Client: The target is a winged helix-turn-helix domain-containing protein from an unclassified Arthrobacter.

Target sequence: MNRTRTRILRVLLLEGPATCPELSSKLLLSLSATRRHLNLMASVGLIECVPARRFRASPEKVRGEAEAISAAYLGGVMPPVCPVTTE

Starting binder: QNKLEKLKKKFKKKFLEVRKKIDESKFSETQKAVLFLQLDESFEDVSEKPKSGEEKLKAMIEELDKVLKALQ

Predicted complex (target, then binder):
């Protein structure tokens, strides 16, 4: 899984819902990169937008995604090529 | 070749064992998700090292063993 996506998901799971600027500041990421990752994760249902422009992670869907990526190592010792590479 | 297939089987067996132990644990769904994120991050760390495929599989199995020990 993309390391930036993992860092965002960990914050949302452990610290609760957060805004894009809060995540950008905490993780020392640009606003544009943070928003891009949030939009991708929302499009696949890993997170959802909640009141006050915050995002909340779905524990069940995050676990499912993390398990699927980890299991991909059974097919080889390298992770699958990510179709979206982001800064 | 034969060594690589044995390592793949061992990895699969240990991964399924870790998943079962986490599922059977008293952890919340949030805690379980964080454990799987941590495991994924450990595998990413291993995969980035300049090692052979056999060496990477051995290192990933070691990460699974650490998790199993911690769950005891």
């Amino acid at each position: 899984m993309n390391r930036t996506r993992t860092r965002i998901l960990r914050v949302l799971l452990l610290e609760g819902p957060a805004t894009c600027p809060e995540l950008s500041s905490k993780l020392l990421l640009s606003l544009s990169a943070t928003r891009r990752h949030l939009n991708l994760m929302a499009s696949v249902g890993l997170i959802e937008c909640v009141p006050a422009r915050r995002f909340r992670a779905s524990p069940e869907k995050v676990r499912g995604e993390a398990e699927a990526i980890s299991a991909a190592y059974l097919g080889g010792v390298m992770p699958p090529v990510c179709p979206v590479t982001t800064e | 070749q034969n060594k690589l297939e044995k390592l793949k089987k061992k990895f699969k067996k240990k991964f399924l064992e870790v998943r079962k132990k986490i599922d059977e644990s008293k952890f919340s769904e949030t805690q379980k998700a964080v454990l799987f994120l941590q495991l994924d991050e450990s595998f990413e760390d291993v995969s980035e090292k300049p090692k052979s495929g056999e060496e990477k599989l051995k290192a990933m199995i070691e990460e699974l063993d650490k998790v199993l020990k911690a769950l005891q």

Consultant: All structures and effects on binding discussed here are computed predictions, not measurements.

Client: The first trial changes binder Leu37 to Asp and Leu57 to Ser. Leu37 rests against target Met1, Thr6, Leu9 and Val62, while Leu57 grazes target Val77. What happens?

Consultant: The pair ranks far worse, with no reliable binding arrangement. Burying a charge in a largely nonpolar patch is probably costly, though Ser57 may also loosen the binder's fold.

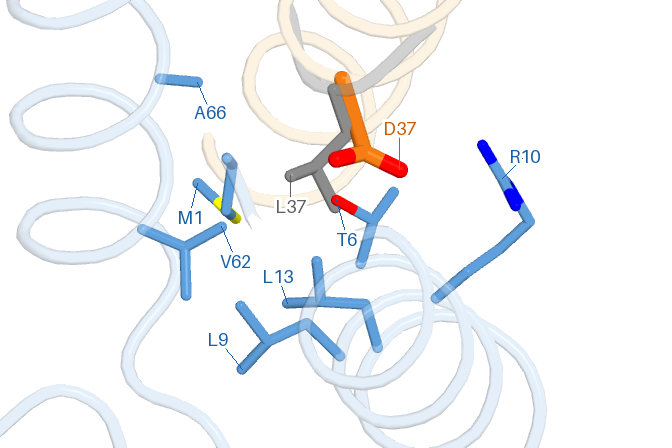
Leu37 to Asp overlaid on the earlier pose, with the old side chain gray, the new one orange and target residues, including Met1, Leu9 and Val62, blue. Throughout, dashed lines are the polar contacts of just the one model drawn; the text counts only contacts that most of the models share.

Client: What about Phe36 to Tyr? That ring lies against target Arg63 and Glu67.

Consultant: It is predicted to weaken binding greatly. Tyrosine keeps both partners, so its contacts do not explain the drop.

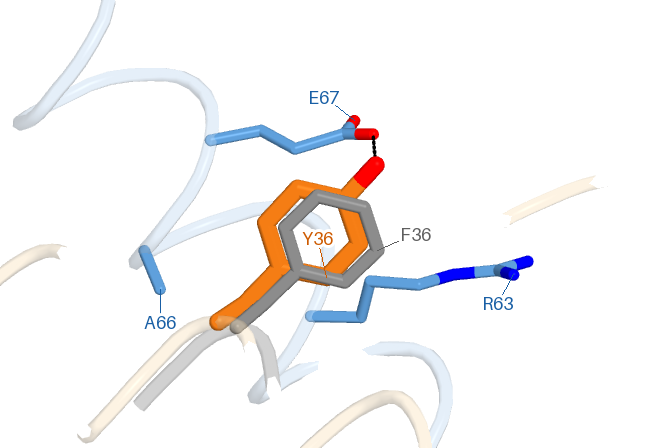
Phe36 to Tyr beside target Arg63, Ala66 and Glu67.

Client: Next are Phe11 to His and Asp23 to Gln. Phe11 touches target Tyr73 and Leu74, and Asp23 forms a salt bridge with target Arg63.

Consultant: These are expected to hurt badly. The binder has no dependable placement, perhaps because it gives up hydrophobic packing and a charge pair together.

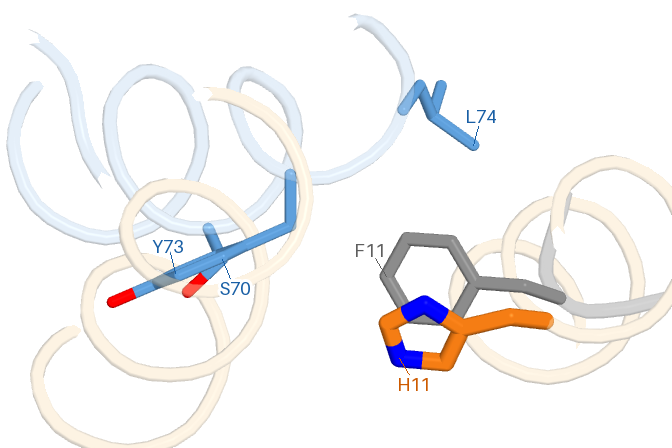
Phe11 to His overlaid on the earlier pose, near target Tyr73 and Leu74.

Client: And Asp23 to Glu alone, keeping the charge opposite target Arg63?

Consultant: That ranks worse. The bridge survives, but the one between binder Arg19 and target Glu67 disappears, suggesting that the longer side chain disturbs neighboring charges.

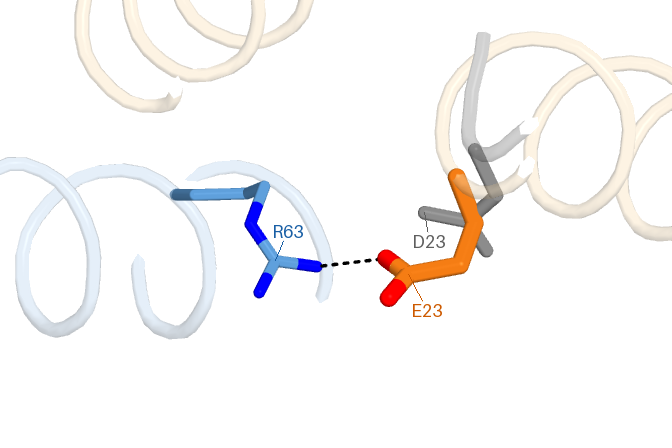
Asp23 to Glu with target Arg63.

Client: How about Lys12 to Arg with Leu68 to Met? Lys12 leans on target Leu74, and Leu68 has no consistent target partner.

Consultant: The ranking is essentially unchanged. Arg12 offers the same charge and contact, and Met68 stays out of the interface.

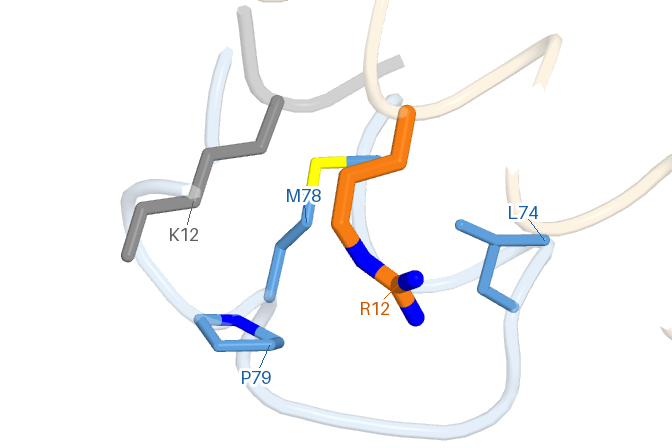
Lys12 to Arg near target Leu74, Met78 and Pro79.

Client: What does Phe11 to Ala do, removing the ring beside target Tyr73 and Leu74?

Consultant: It is predicted to destabilize the complex severely. No trustworthy arrangement emerges, so this parent sequence appears to depend on the ring to seat itself.

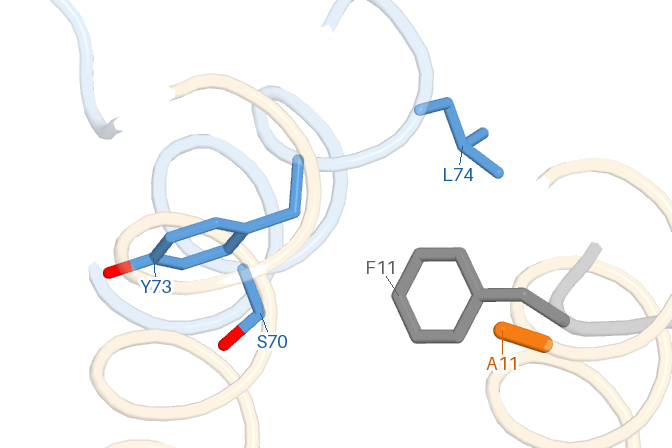
Phe11 to Ala overlaid on the earlier pose, near target Ser70, Tyr73 and Leu74.

Client: And Phe11 to Ile with Ser47 to Val? Both original residues touch target Tyr73.

Consultant: This trial ranks far worse, leaving the binder's position uncertain. Either branched side chain might fit poorly around that tyrosine, but their effects cannot be separated.

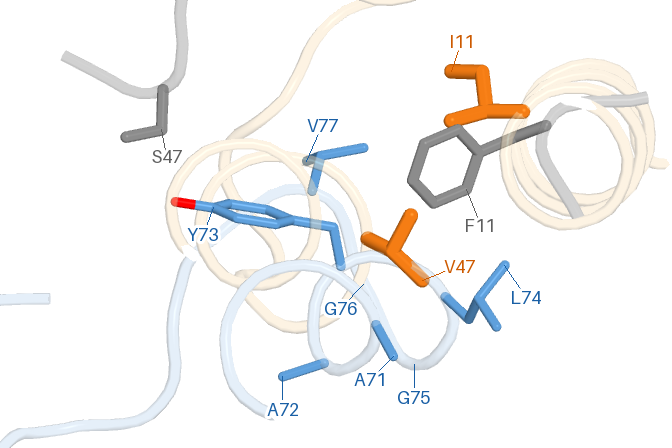
Phe11 to Ile and Ser47 to Val overlaid on the earlier pose, around target Tyr73 and Leu74.

Client: What about Ser47 to Ala, against that same tyrosine?

Consultant: Predicted binding holds steady. Alanine still meets target Tyr73, so the serine hydroxyl seems dispensable.

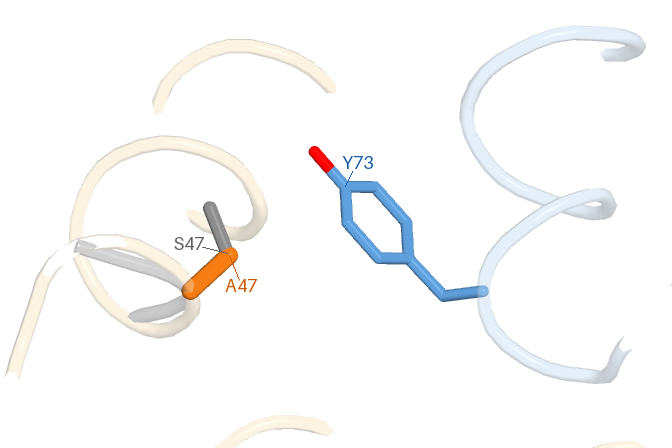
Ser47 to Ala beside target Tyr73, with the old binder overlaid on the new pose.

Client: Next come Arg19 to Lys and Glu44 to His. Arg19 pairs with target Glu67, and Glu44 hydrogen-bonds to the backbone of target Met1.

Consultant: They rank about level with the parent sequence. Lys19 touches target Glu67 without a salt bridge and sits near the like charge of target Arg63, while His44 lies against target Arg3. The original polar links may contribute little, or the new packing may compensate.

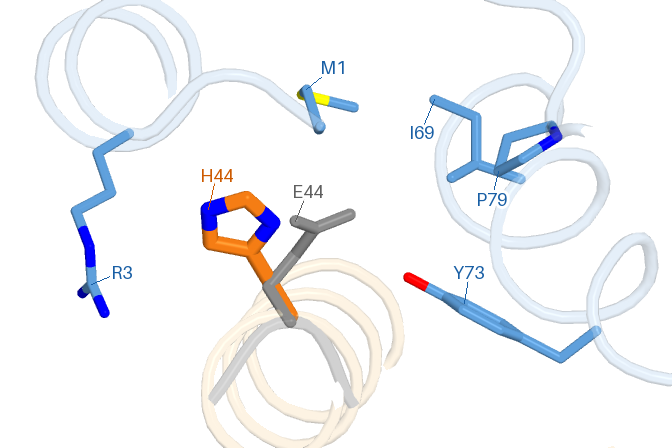
Glu44 to His near target Met1, Arg3 and Tyr73.

Client: How do Leu37 to Ser and Asp45 to Asn fare? Leu37 fills the patch around target Leu9 and Val62, and Asp45 bridges to target Arg3.

Consultant: They are predicted to weaken binding sharply, and no convincing complex forms. Both polar replacements of Leu37 point to a need for hydrophobic bulk, although neither comes alone.

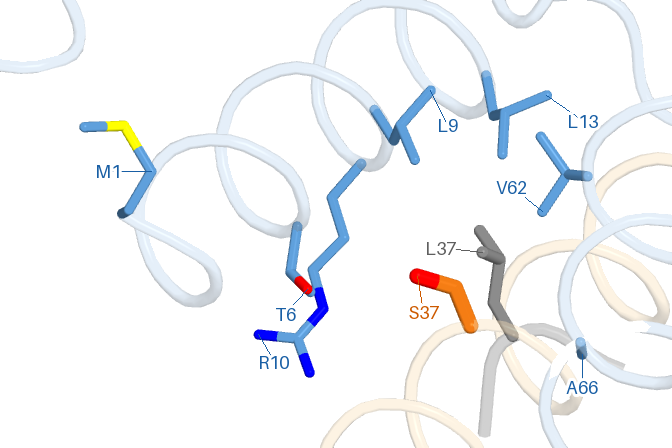
Leu37 to Ser among target Met1, Thr6, Leu9 and Val62.

Client: What about Thr30 to Asn with Asp40 to Ala? Thr30 touches target Leu13, and Asp40 hydrogen-bonds to the backbone of target Met1.

Consultant: This ranks better and replaces the starting binder as the parent sequence. Asn30 hydrogen-bonds to the backbone of target Leu13 and reaches target Pro59, while Ala40 nestles against target Ala66 and Ile69. The new bond, the removal of a charge beside nonpolar residues, or both could be responsible.

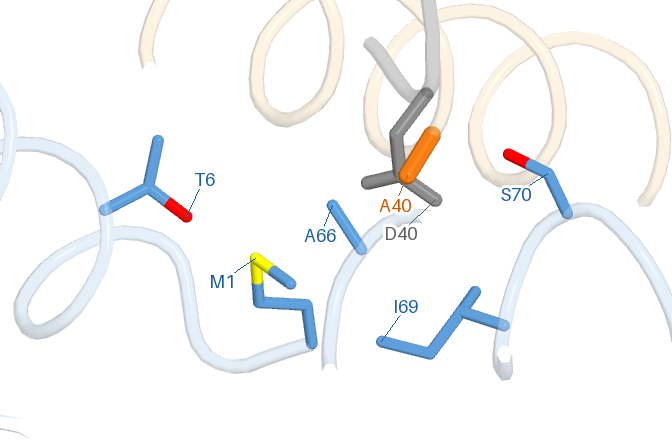
Asp40 to Ala near target Met1, Ala66 and Ile69.

Client: From there, what about Lys12 to Tyr and Ser52 to Leu? Lys12 now only brushes target Leu74, and Ser52 sits in a loop without lasting target contact.

Consultant: The combination is expected to hurt greatly. Tyr12 meets target Val77 and the binder shifts, separating its Phe36 from target Glu67 and its Leu37 from target Met1. The bulky ring may drive that shift, though Leu52 could contribute.

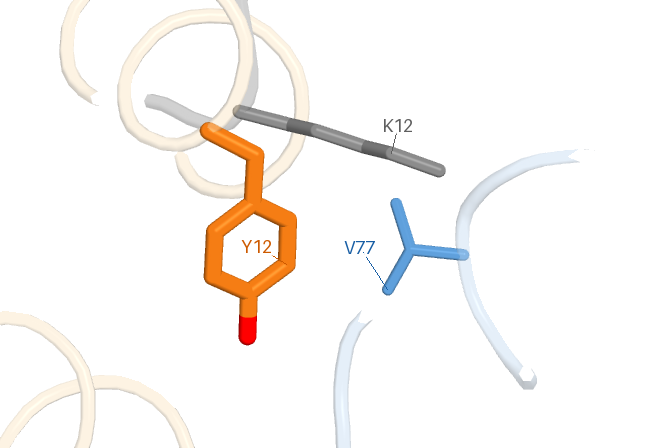
Lys12 to Tyr beside target Val77, with the old binder overlaid on the new pose.

Client: And Phe43 to Asp, where the ring covers target Ser70 and Tyr73?

Consultant: That is predicted to destabilize the complex. Asp43 finds no stable partner, and binder Glu44 and Ser47 also lose target Tyr73. A short, charged side chain probably cannot replace the broad aromatic surface.

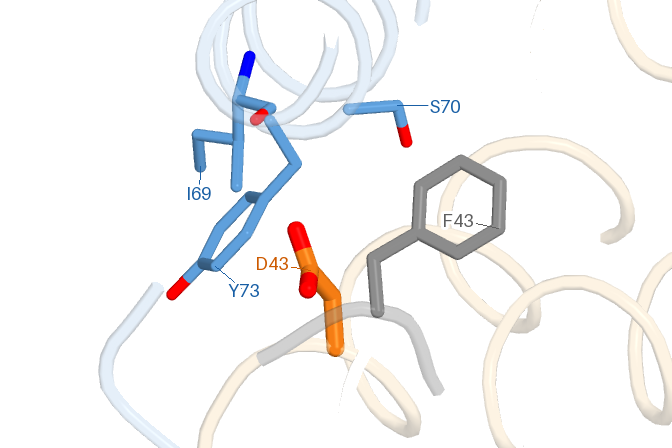
Phe43 to Asp near target Ile69, Ser70 and Tyr73.

Client: Next are Phe15 to Ala and Val34 to Ile. Phe15 contacts target Ser70 and Leu74, and Val34 contacts target Arg10, Leu13 and Leu14.

Consultant: The pair ranks worse. Ala15 touches only target Met78, and Ile34 keeps the leucines but loses the arginine. Reduced packing at either site could explain it.

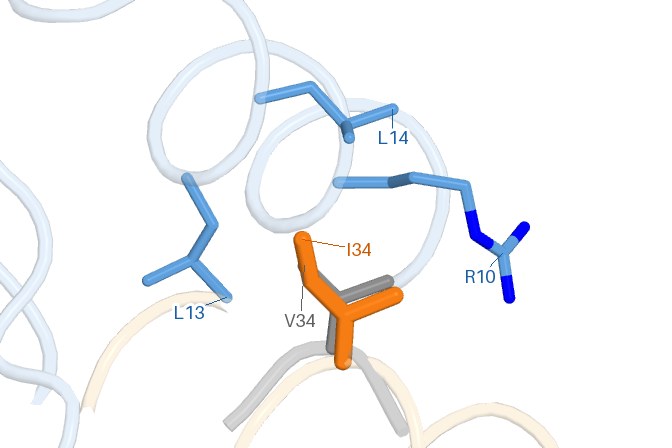
Val34 to Ile with target Arg10, Leu13 and Leu14.

Client: What of Asp23 to His with Glu41 to Leu? Asp23 bridges to target Arg63, and Glu41 to target Arg3 and Arg10.

Consultant: Little change in binding is expected. His23 has no regular target contact, while Leu41 lies against target Arg3 and Thr6. Added packing may offset the lost salt bridges, but neither mutation is kept.

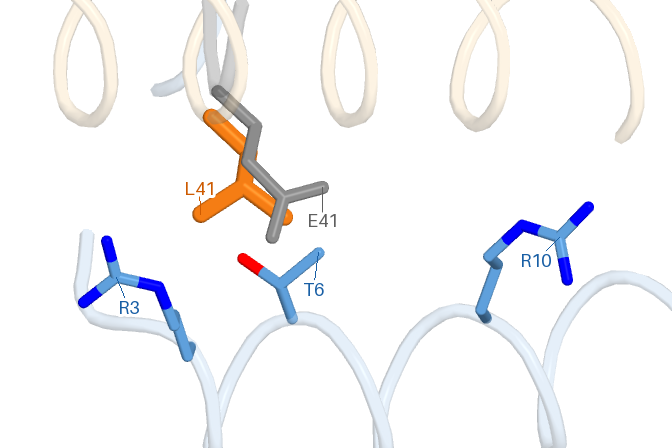
Glu41 to Leu with target Arg3, Thr6 and Arg10.

Client: What does Phe11 to Ala do in the current parent sequence? The ring still touches target Tyr73 and Leu74.

Consultant: Here it is predicted to strengthen binding, and it is carried forward. Ala11 hardly reaches target Leu74, but binder Phe43 and Met60 now contact that leucine, and binder Phe15 gains target Glu67. The same mutation ranks far worse without Asn30 and Ala40, so those may anchor the binder well enough for its other side chains to close in once the ring is gone.

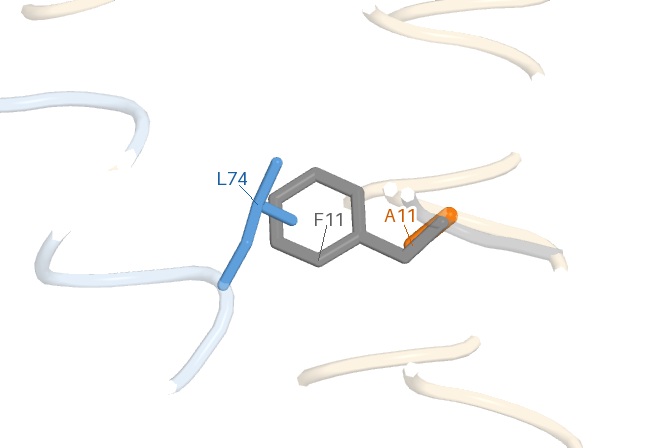
Phe11 to Ala beside target Leu74, with the old binder overlaid on the new pose.

Client: And Lys8 to Met with Lys12 to Arg? Lys8 skims target Leu74, while Lys12 now rests on target Leu74 and Met78.

Consultant: The ranking hardly moves, so the parent sequence stays. Met8 picks up target Met78, while Arg12 only grazes target Leu74 and Gly75, plausibly an even trade.

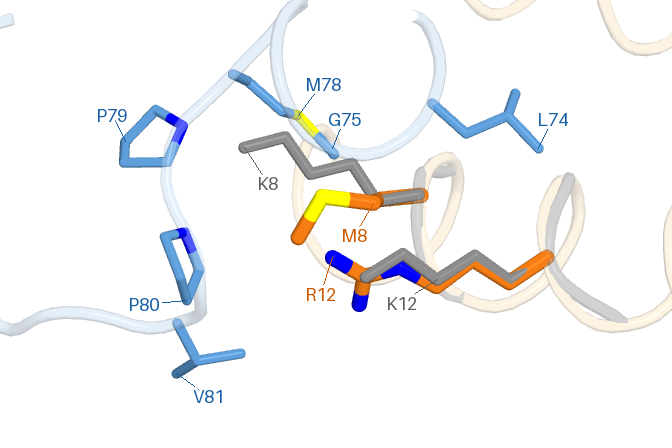
Lys8 to Met and Lys12 to Arg near target Leu74, Gly75 and Met78, with the old binder overlaid on the new pose.

Client: Which design ranks best overall?

Consultant: The one combining Phe11 to Ala, Thr30 to Asn and Asp40 to Ala. It ranks far better than the start, and its interface is predicted with confidence.

Final binder: QNKLEKLKKKAKKKFLEVRKKIDESKFSENQKAVLFLQLAESFEDVSEKPKSGEEKLKAMIEELDKVLKALQ

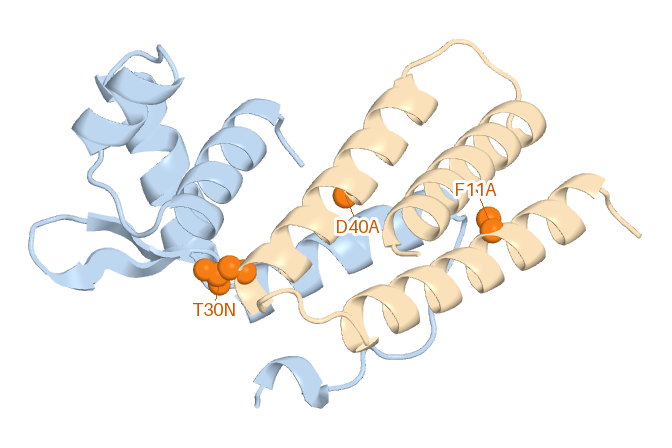
The whole final complex, with the target pale blue, the binder pale orange and side chains that differ from the start as orange spheres.

Client: So what does this target want from a binder?

Consultant: The predictions favor a largely hydrophobic face on the binder's second helix. That means leucine at 37 against target Met1, Leu9 and Val62, phenylalanine at 36 along target Arg63 and Glu67, and phenylalanine at 43 against target Ser70, Tyr73 and Leu74. Binder Phe15, Val34 and Met60 extend this packing. Asparagine at 30, bonding to the target backbone, is favored together with a small nonpolar residue at 40. Alanine at 11 is expected to help with that pair present, but to hurt badly in the starting binder.

Around this face, binder Asp23, Glu41, Asp45 and Glu48 pair with target arginines, though the bridges at 23 and 41 appear replaceable. The predictions argue against tyrosine at 36, aspartate at 43 and glutamate at 23. With less certainty, because the mutations come in pairs, they also discourage polar residues at 37, tyrosine at 12, and shrinking Phe15 while enlarging Val34.